Substitutions in a minibinder against a YCII-related domain

The target, a YCII-related domain-containing protein from Actinomycetes: MPRYLVELQYTVDRAGRQPLHPAHADNLHRLAEEGVLLLAGPLTGENAGILLYEADDREHLQRLLDEEPYVEGGIVARTRVREWAPGKGSWITGSSRPARSVGA

The starting design, an 83-residue minibinder: MEEELSDEEKERQLIRAFRIAYRIMLRRFGKYSDESLAKVASYYSKEEVEEYYELLEKHKGHFSKKEYPEILDFFEALLKFFR

Predicted starting complex, target first:
Amino acid sequence: MPRYLVELQYTVDRAGRQPLHPAHADNLHRLAEEGVLLLAGPLTGENAGILLYEADDREHLQRLLDEEPYVEGGIVARTRVREWAPGKGSWITGSSRPARSVGA
Amino acid sequence: MEEELSDEEKERQLIRAFRIAYRIMLRRFGKYSDESLAKVASYYSKEEVEEYYELLEKHKGHFSKKEYPEILDFFEALLKFFR
């Protein structure tokens, strides 16, 4: 499955995001349980977040992003999406997603 | 130059955020159960919810007659988890 590195740049600071935070946190937790969200966190020293998705394709990713509460709430100034093929790293193993179909 | 965000501007931003957020939170949490509301309340402090409630009352005129009672009911439900 393709993996996407996504950056969300916010229009408001943390206090301004707080009204949406419960919905945002719930969405990330649900996607992590589904194995669709591999990593997420704020960029240190920036008003932005980085997310690593594993989605069926770019169209599936776009639906996930459109439903993201910060995006839906209109506080994301820019969304940058880059497809990524990570080949190495300790975080590549131990995924919660079972191997159903092996890509070579 | 003015400070980028006066206290009035900060309040307006929060109120706009709540107009948007209540629809999202009602869709995700407010129709489901008291358990879901308790989960939402866990992301806020009592002081935050009290402050938000006061801001909603102060800015009642920024909401339609339909949406204001709904948003107020949601925050009243949240407040009972802090007593």
């Amino acid at each position: 499955m393709p993996r996407y590195l996504v950056e969300l740049q916010y229009t408001v600071d943390r206090a301004g995001r707080q009204p949406l935070h419960p919905a945002h946190a719930d969405n990330l937790h649900r996607l992590a349980e589904e194995g669709v969200l591999l990593l997420a966190g704020p960029l240190t020293g920036e008003n932005a977040g980085i997310l690593l998705y594993e989605a069926d394709d770019r169209e599936h990713l776009q639906r996930l992003l459109d439903e993201e509460p910060y995006v839906e709430g209109g506080i994301v100034a820019r969304t940058r999406v880059r497809e990524w093929a990570p080949g190495k790293g300790s975080w590549i193993t131990g995924s919660s997603r079972p191997a159903r179909s092996v890509g070579a | 130059m003015e400070e980028e965000l006066s206290d009035e501007e900060k309040e307006r931003q929060l109120i706009r955020a709540f107009r948007i957020a209540y629809r999202i939170m009602l869709r995700r949490f407010g129709k489901y159960s008291d358990e879901s509301l308790a989960k939402v309340a866990s992301y806020y402090s009592k002081e935050e919810v009290e402050e938000y409630y006061e801001l909603l009352e102060k800015h009642k005129g920024h909401f339609s007659k339909k949406e204001y009672p709904e948003i107020l009911d949601f925050f009243e439900a949240l407040l009972k988890f802090f007593r």

The site centers on a helical stretch of the target, where P19, L20 and P22 offer a nonpolar surface next to the acidic D26. P69, E72 and G73 form a neighboring patch. The binder approached mainly through its first two helices and the loop residue Y44. All structures here were modeled, so every effect on binding is a prediction, not a measurement. Each mutant was built on the running best and compared with it.

1. A21I replaced an alanine in the binder's first helix that rested against target P19 and L20. Predicted binding trailed that of the starting design. The mutant could not be placed reliably, perhaps because a branched side chain crowds this spot.

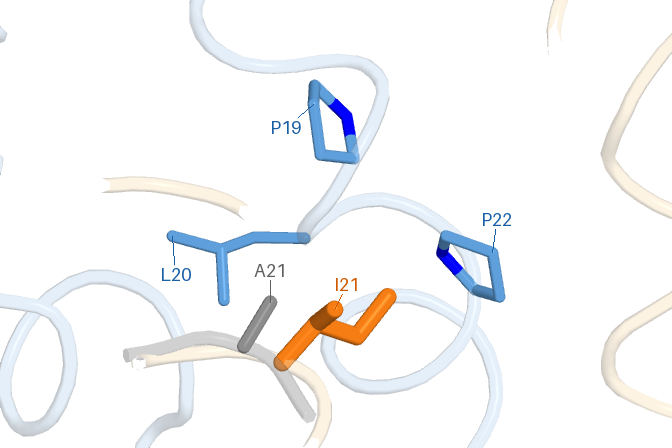
A21I near target P19, L20 and P22, with the old side chain gray, the new one orange and target residues blue. In every panel, a dashed line is a polar contact in that particular model; the text counts only contacts that most of the models share.

2. A17L+A21N changed two first-helix alanines, both touching target P19, with A21 also touching L20. The modeled interaction was greatly strengthened, and this became the running best. L17 spanned target P19, L20, G73 and I75, while N21 kept the alanine's contacts and hydrogen-bonded to the backbone of target A23. Added nonpolar burial and a polar anchor could both have helped.

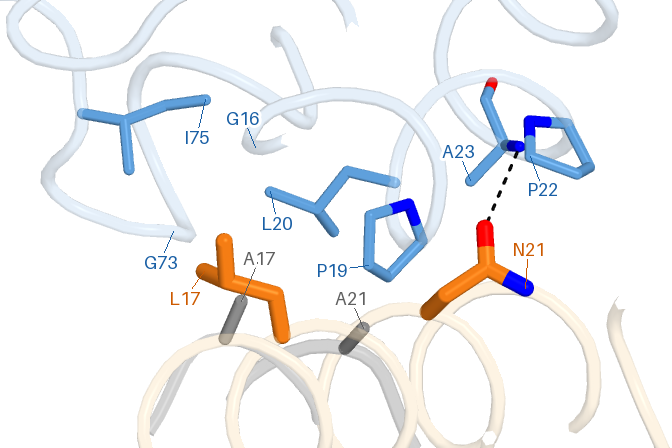
A17L+A21N among target P19, L20, A23, G73 and I75.

3. M25F+Y43A altered a methionine lying against target A23 and a second-helix tyrosine that touched target P22 and hydrogen-bonded to D26. The interface was predicted to bind worse. F25 reached target P22, A23 and D26, but A43 lost the hold on D26, which may have outweighed the added contact.

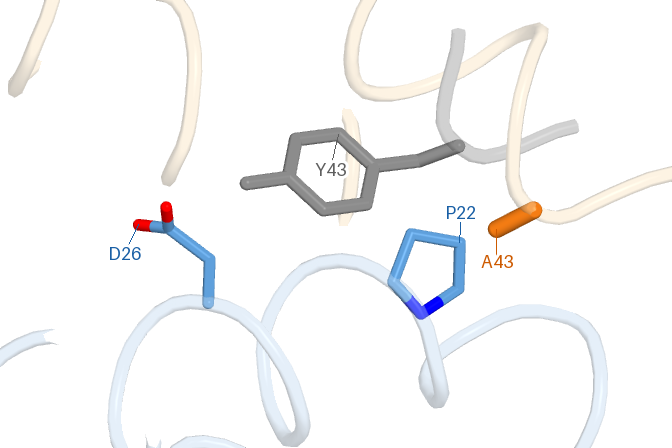
Y43A beside target P22 and D26.

4. F18L replaced a first-helix phenylalanine that only grazed target P19. The mutant was predicted to associate far more readily and became the running best. L18 settled against P19, and binder R16 gained a hydrogen bond to the backbone of target G73. The smaller, more flexible leucine probably let the helix seat better.

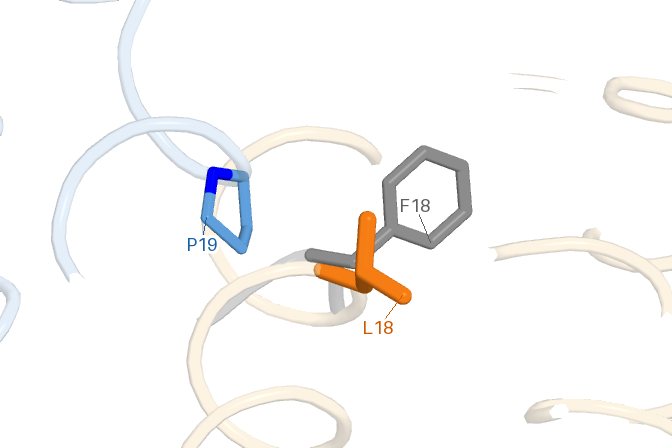
F18L next to target P19.

5. Y43R replaced a tyrosine that now lay along target H21, P22 and A25, with a backbone hydrogen bond to Q18. The computed result was a loss in affinity. R43 kept P22 and formed a salt bridge with target D26, but gave up the other contacts. An exposed charge pair apparently did not repay the loss of the broad ring.

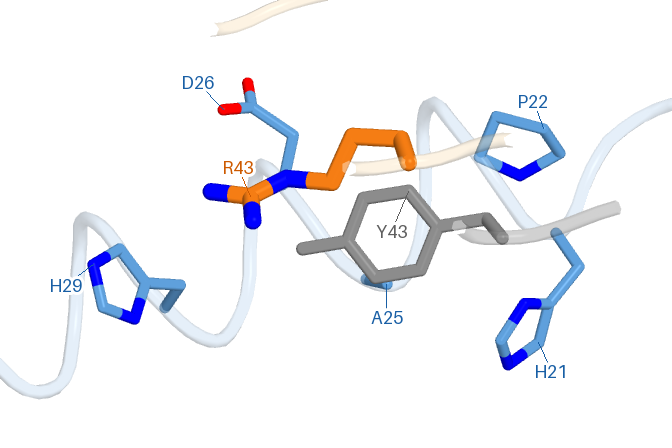
Y43R with target H21, P22, A25, D26 and H29.

6. M25Y+F29M changed first-helix residues touching target A23 and D26, respectively. Predicted affinity fell. Y25 found no lasting partner, M29 only brushed D26, and binder V40 left target P22. Both new side chains seem to have covered the target helix less well.

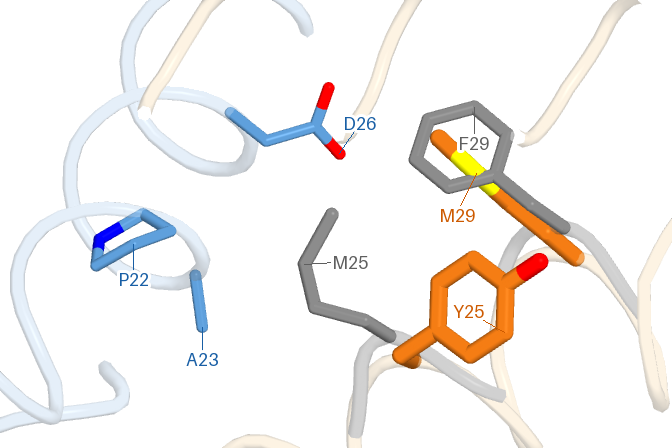
M25Y+F29M near target P22, A23 and D26.

7. L17V+Y44D replaced the leucine spanning target P19, L20, G73 and I75, and the loop tyrosine that covered target Q18, P19 and P22 and hydrogen-bonded to the P19 backbone. Predicted binding fell far behind the running best. No dependable arrangement emerged, plausibly because both substitutions removed nonpolar surface around P19.

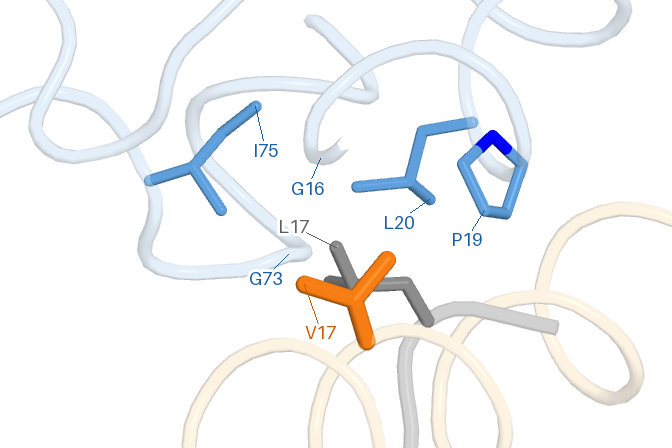
L17V with target P19, L20, G73 and I75.

8. N21F+R28V replaced the asparagine bonded to the target A23 backbone and a first-helix arginine paired with target D26, close to the like-charged R30. The modeled interaction was greatly weakened, and the binder's position was uncertain. Neither new side chain can make those polar bonds, and phenylalanine may be too large for position 21.

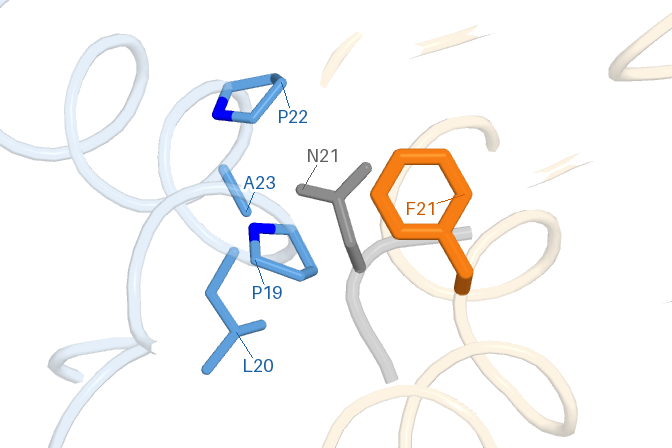
N21F near target P19, L20, P22 and A23, with the mutant laid onto the earlier design's pose.

9. R16H+L18F changed the arginine bonded to the target G73 backbone and the leucine against target P19. The interface was predicted to bind much worse. H16 and F18 kept those contacts, and only binder Y44's packing against P19 disappeared. The contacts explain little, though the result agrees with the preference for leucine in mutant 4.

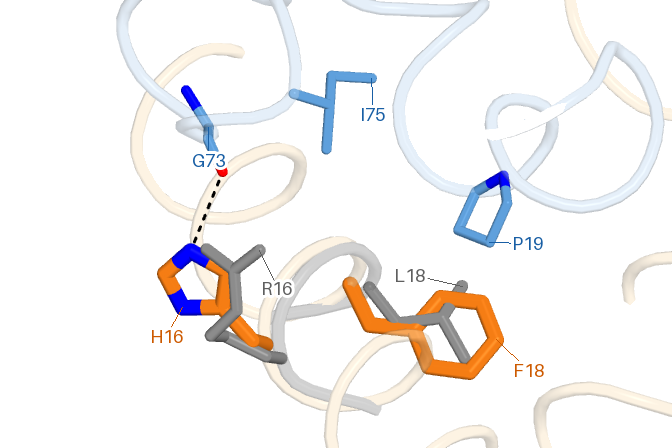
R16H+L18F with target P19, G73 and I75.

10. R16V+L18E changed the same partners of target G73 and P19. This mutant was predicted to associate far less readily, and had no trustworthy placement. Valine's side chain cannot hydrogen-bond, and glutamate would put a charge against a nonpolar proline ring, so either could be responsible.

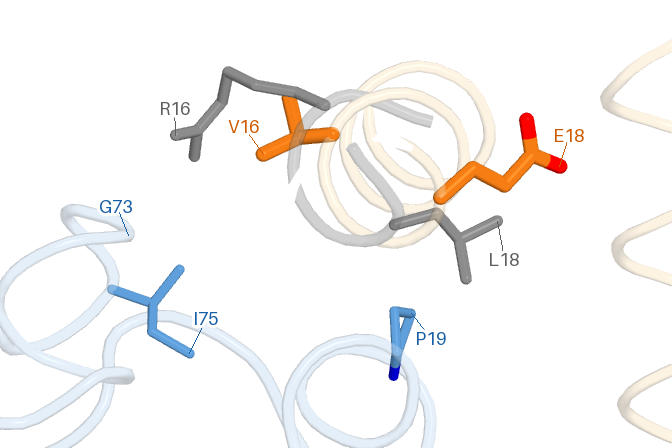
R16V+L18E near target P19, G73 and I75, with the mutant laid onto the earlier design's pose.

11. I24F+Y44Q replaced a first-helix isoleucine lodged among target A23, P69 and E72, along with the tyrosine over target Q18, P19 and P22. The computed result was a large loss in affinity. F24 traded E72 for target D26 and N27, while Q44 retained only P22. Uncovering Q18 and P19 probably contributed.

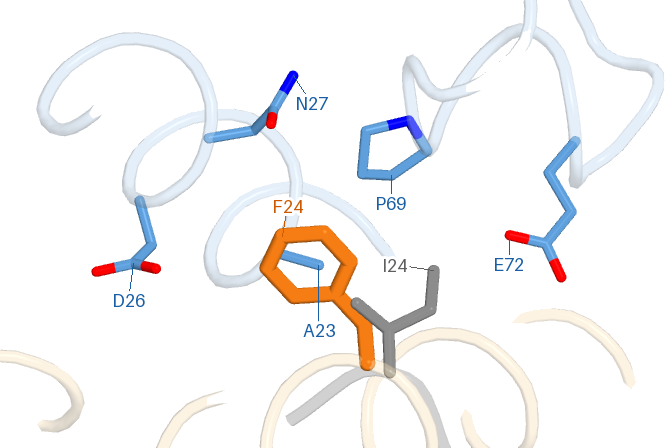
I24F among target A23, D26, N27, P69 and E72.

12. N21T+M25L changed the asparagine that touched target P19, L20 and P22 and bonded to A23, plus the methionine beside A23. Predicted affinity dropped. L25 kept A23 and added P22, but T21 touched only P19. Threonine is polar too, yet seemingly too short to reach the A23 backbone.

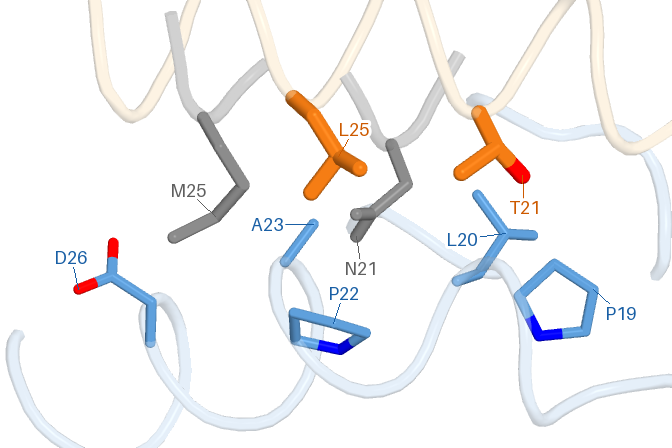
N21T+M25L near target P19, L20, P22 and A23.

13. L14I+Y44E replaced a first-helix leucine touching target G16 and P19, and the tyrosine covering target Q18, P19 and P22. Predicted binding trailed the running best by a wide margin. I14 kept only P19. E44 hydrogen-bonded to target H21 but left Q18 and P19, and binder Y43 lost its hold on Q18, H21 and P22. The tyrosine at 44 may help position its neighbor.

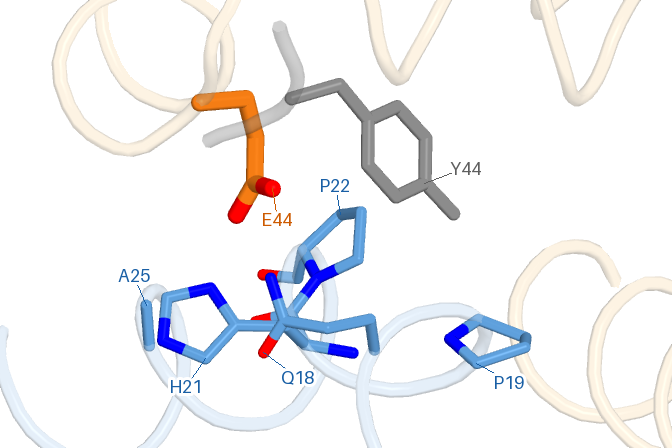
Y44E with target Q18, P19, H21 and P22.

14. L17F+V40I enlarged the leucine reaching from target P19 to I75 and a second-helix valine touching target P22. The modeled interaction was sharply weakened. Neither new residue held a consistent contact, and binder Y43 and Y44 lost contacts too, suggesting that the extra bulk displaced the binder.

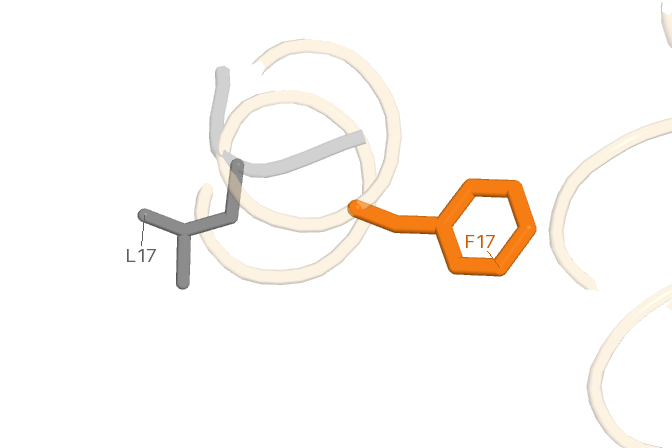
L17F with the old binder laid onto the new pose, and no target residue close enough to draw.

15. I24H+R28D replaced the isoleucine among target A23, P69 and E72 and the arginine paired with target D26. The interface was predicted to bind worse. H24 hydrogen-bonded to E72 but left P69, and D28 made no stable contact. Although aspartate could in principle pair with target R30, losing the D26 salt bridge may have mattered more.

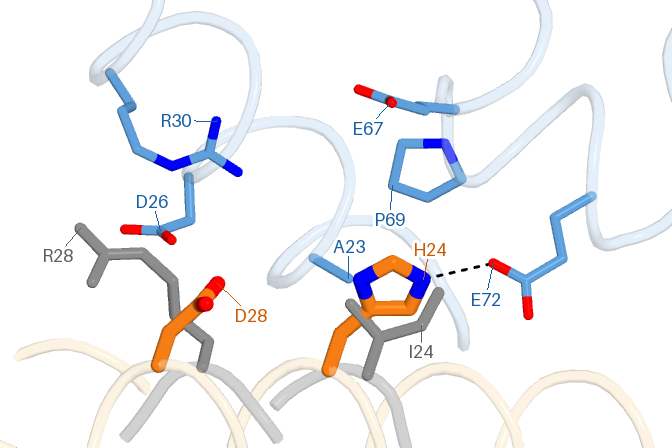
I24H+R28D with target A23, D26, R30, P69 and E72.

16. F29Y added a hydroxyl to the ring resting on target D26. The mutant was predicted to associate about as readily as the running best and was not kept. Y29 hydrogen-bonded to D26, but at an exposed site such a bond may simply replace one to water.

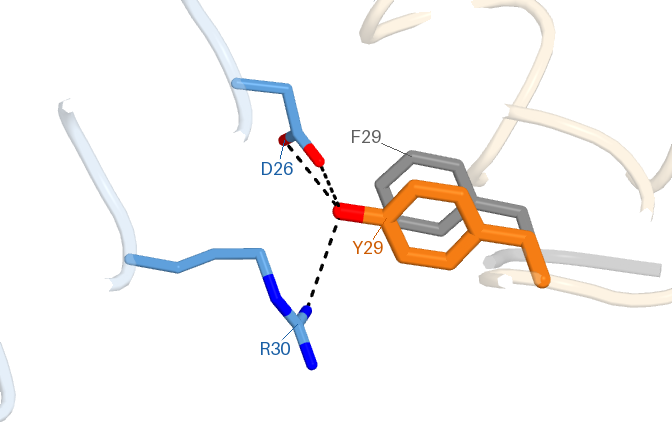
F29Y beside target D26 and R30.

17. E2Y+L14S changed a glutamate in the binder's N-terminal loop, which had no regular partner, and the leucine touching target G16 and P19. The computed result was a gain in affinity, making this the running best. Y2 lay against target V12, D13 and G16, while S14 only skimmed P19. Binder L17 and N21 left P19, and Y43 hydrogen-bonded to target D26. The new aromatic contact is a plausible cause, though neither substitution was tried alone.

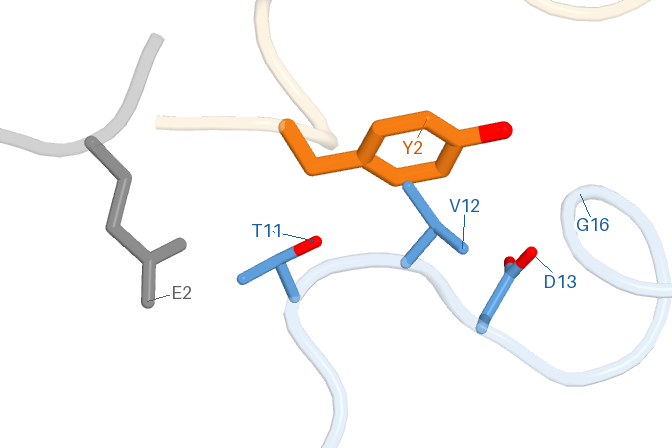
E2Y near target T11, V12, D13 and G16, with the old binder laid onto the new pose.

18. E4N+S33T changed two binder loop residues that made no sustained contact with the target. Predicted affinity held about level, and the pair was not kept. Both new residues also stayed off the interface, which likely explains the indifference.

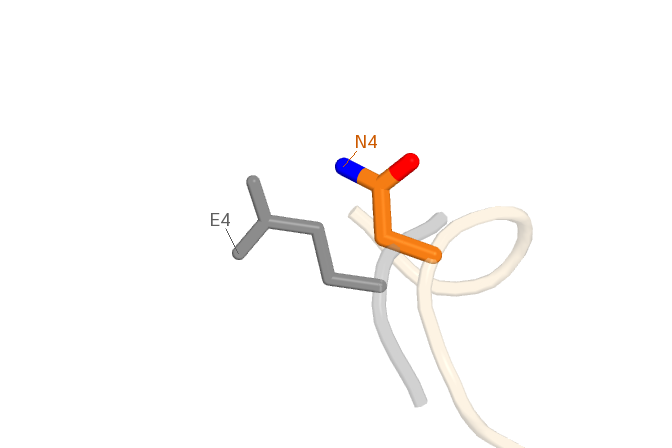
E4N, with no target residue close enough to draw.

The best design overall was mutant 17, carrying E2Y+L14S+A17L+F18L+A21N. It had a confidently modeled interface and was predicted to bind far better than the starting design.

Its sequence: MYEELSDEEKERQSIRLLRINYRIMLRRFGKYSDESLAKVASYYSKEEVEEYYELLEKHKGHFSKKEYPEILDFFEALLKFFR

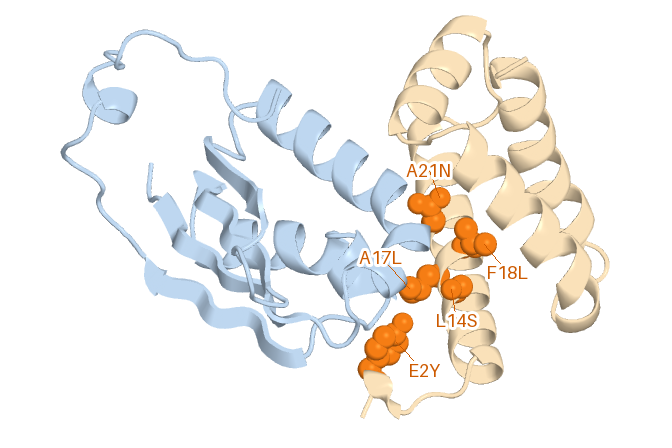
The final complex, with the target pale blue, the binder pale orange and side chains that differ from the start as orange spheres.

The predictions favor a binder that covers the target's P19, L20 and P22 with closely fitted side chains. On the binder's first helix, that means leucine at 17 for target L20 and I75, leucine at 18 for target P19, and asparagine at 21 to reach the target A23 backbone. They also favor keeping binder I24 and M25 around target A23, and the tyrosines at 43 and 44 over target P22. A tyrosine at binder position 2 may usefully extend the interface to target V12 and D13.

At the edges, the favored design has binder R16 bonded to the target G73 backbone, and binder R27 and R28 paired with target E72 and D26, although R27 was never varied. Binder position 29 accepts phenylalanine or tyrosine.

The models argue against phenylalanine at binder position 18, isoleucine at 21 and arginine at 43. With less certainty, since these came in pairs, they also disfavor aromatic rings at 17, 21, 24 and 25, valine at 17, glutamate at 18, and smaller polar or acidic residues at 44. Above all, they discourage giving up a well-fitted nonpolar contact for an exposed hydrogen bond or salt bridge.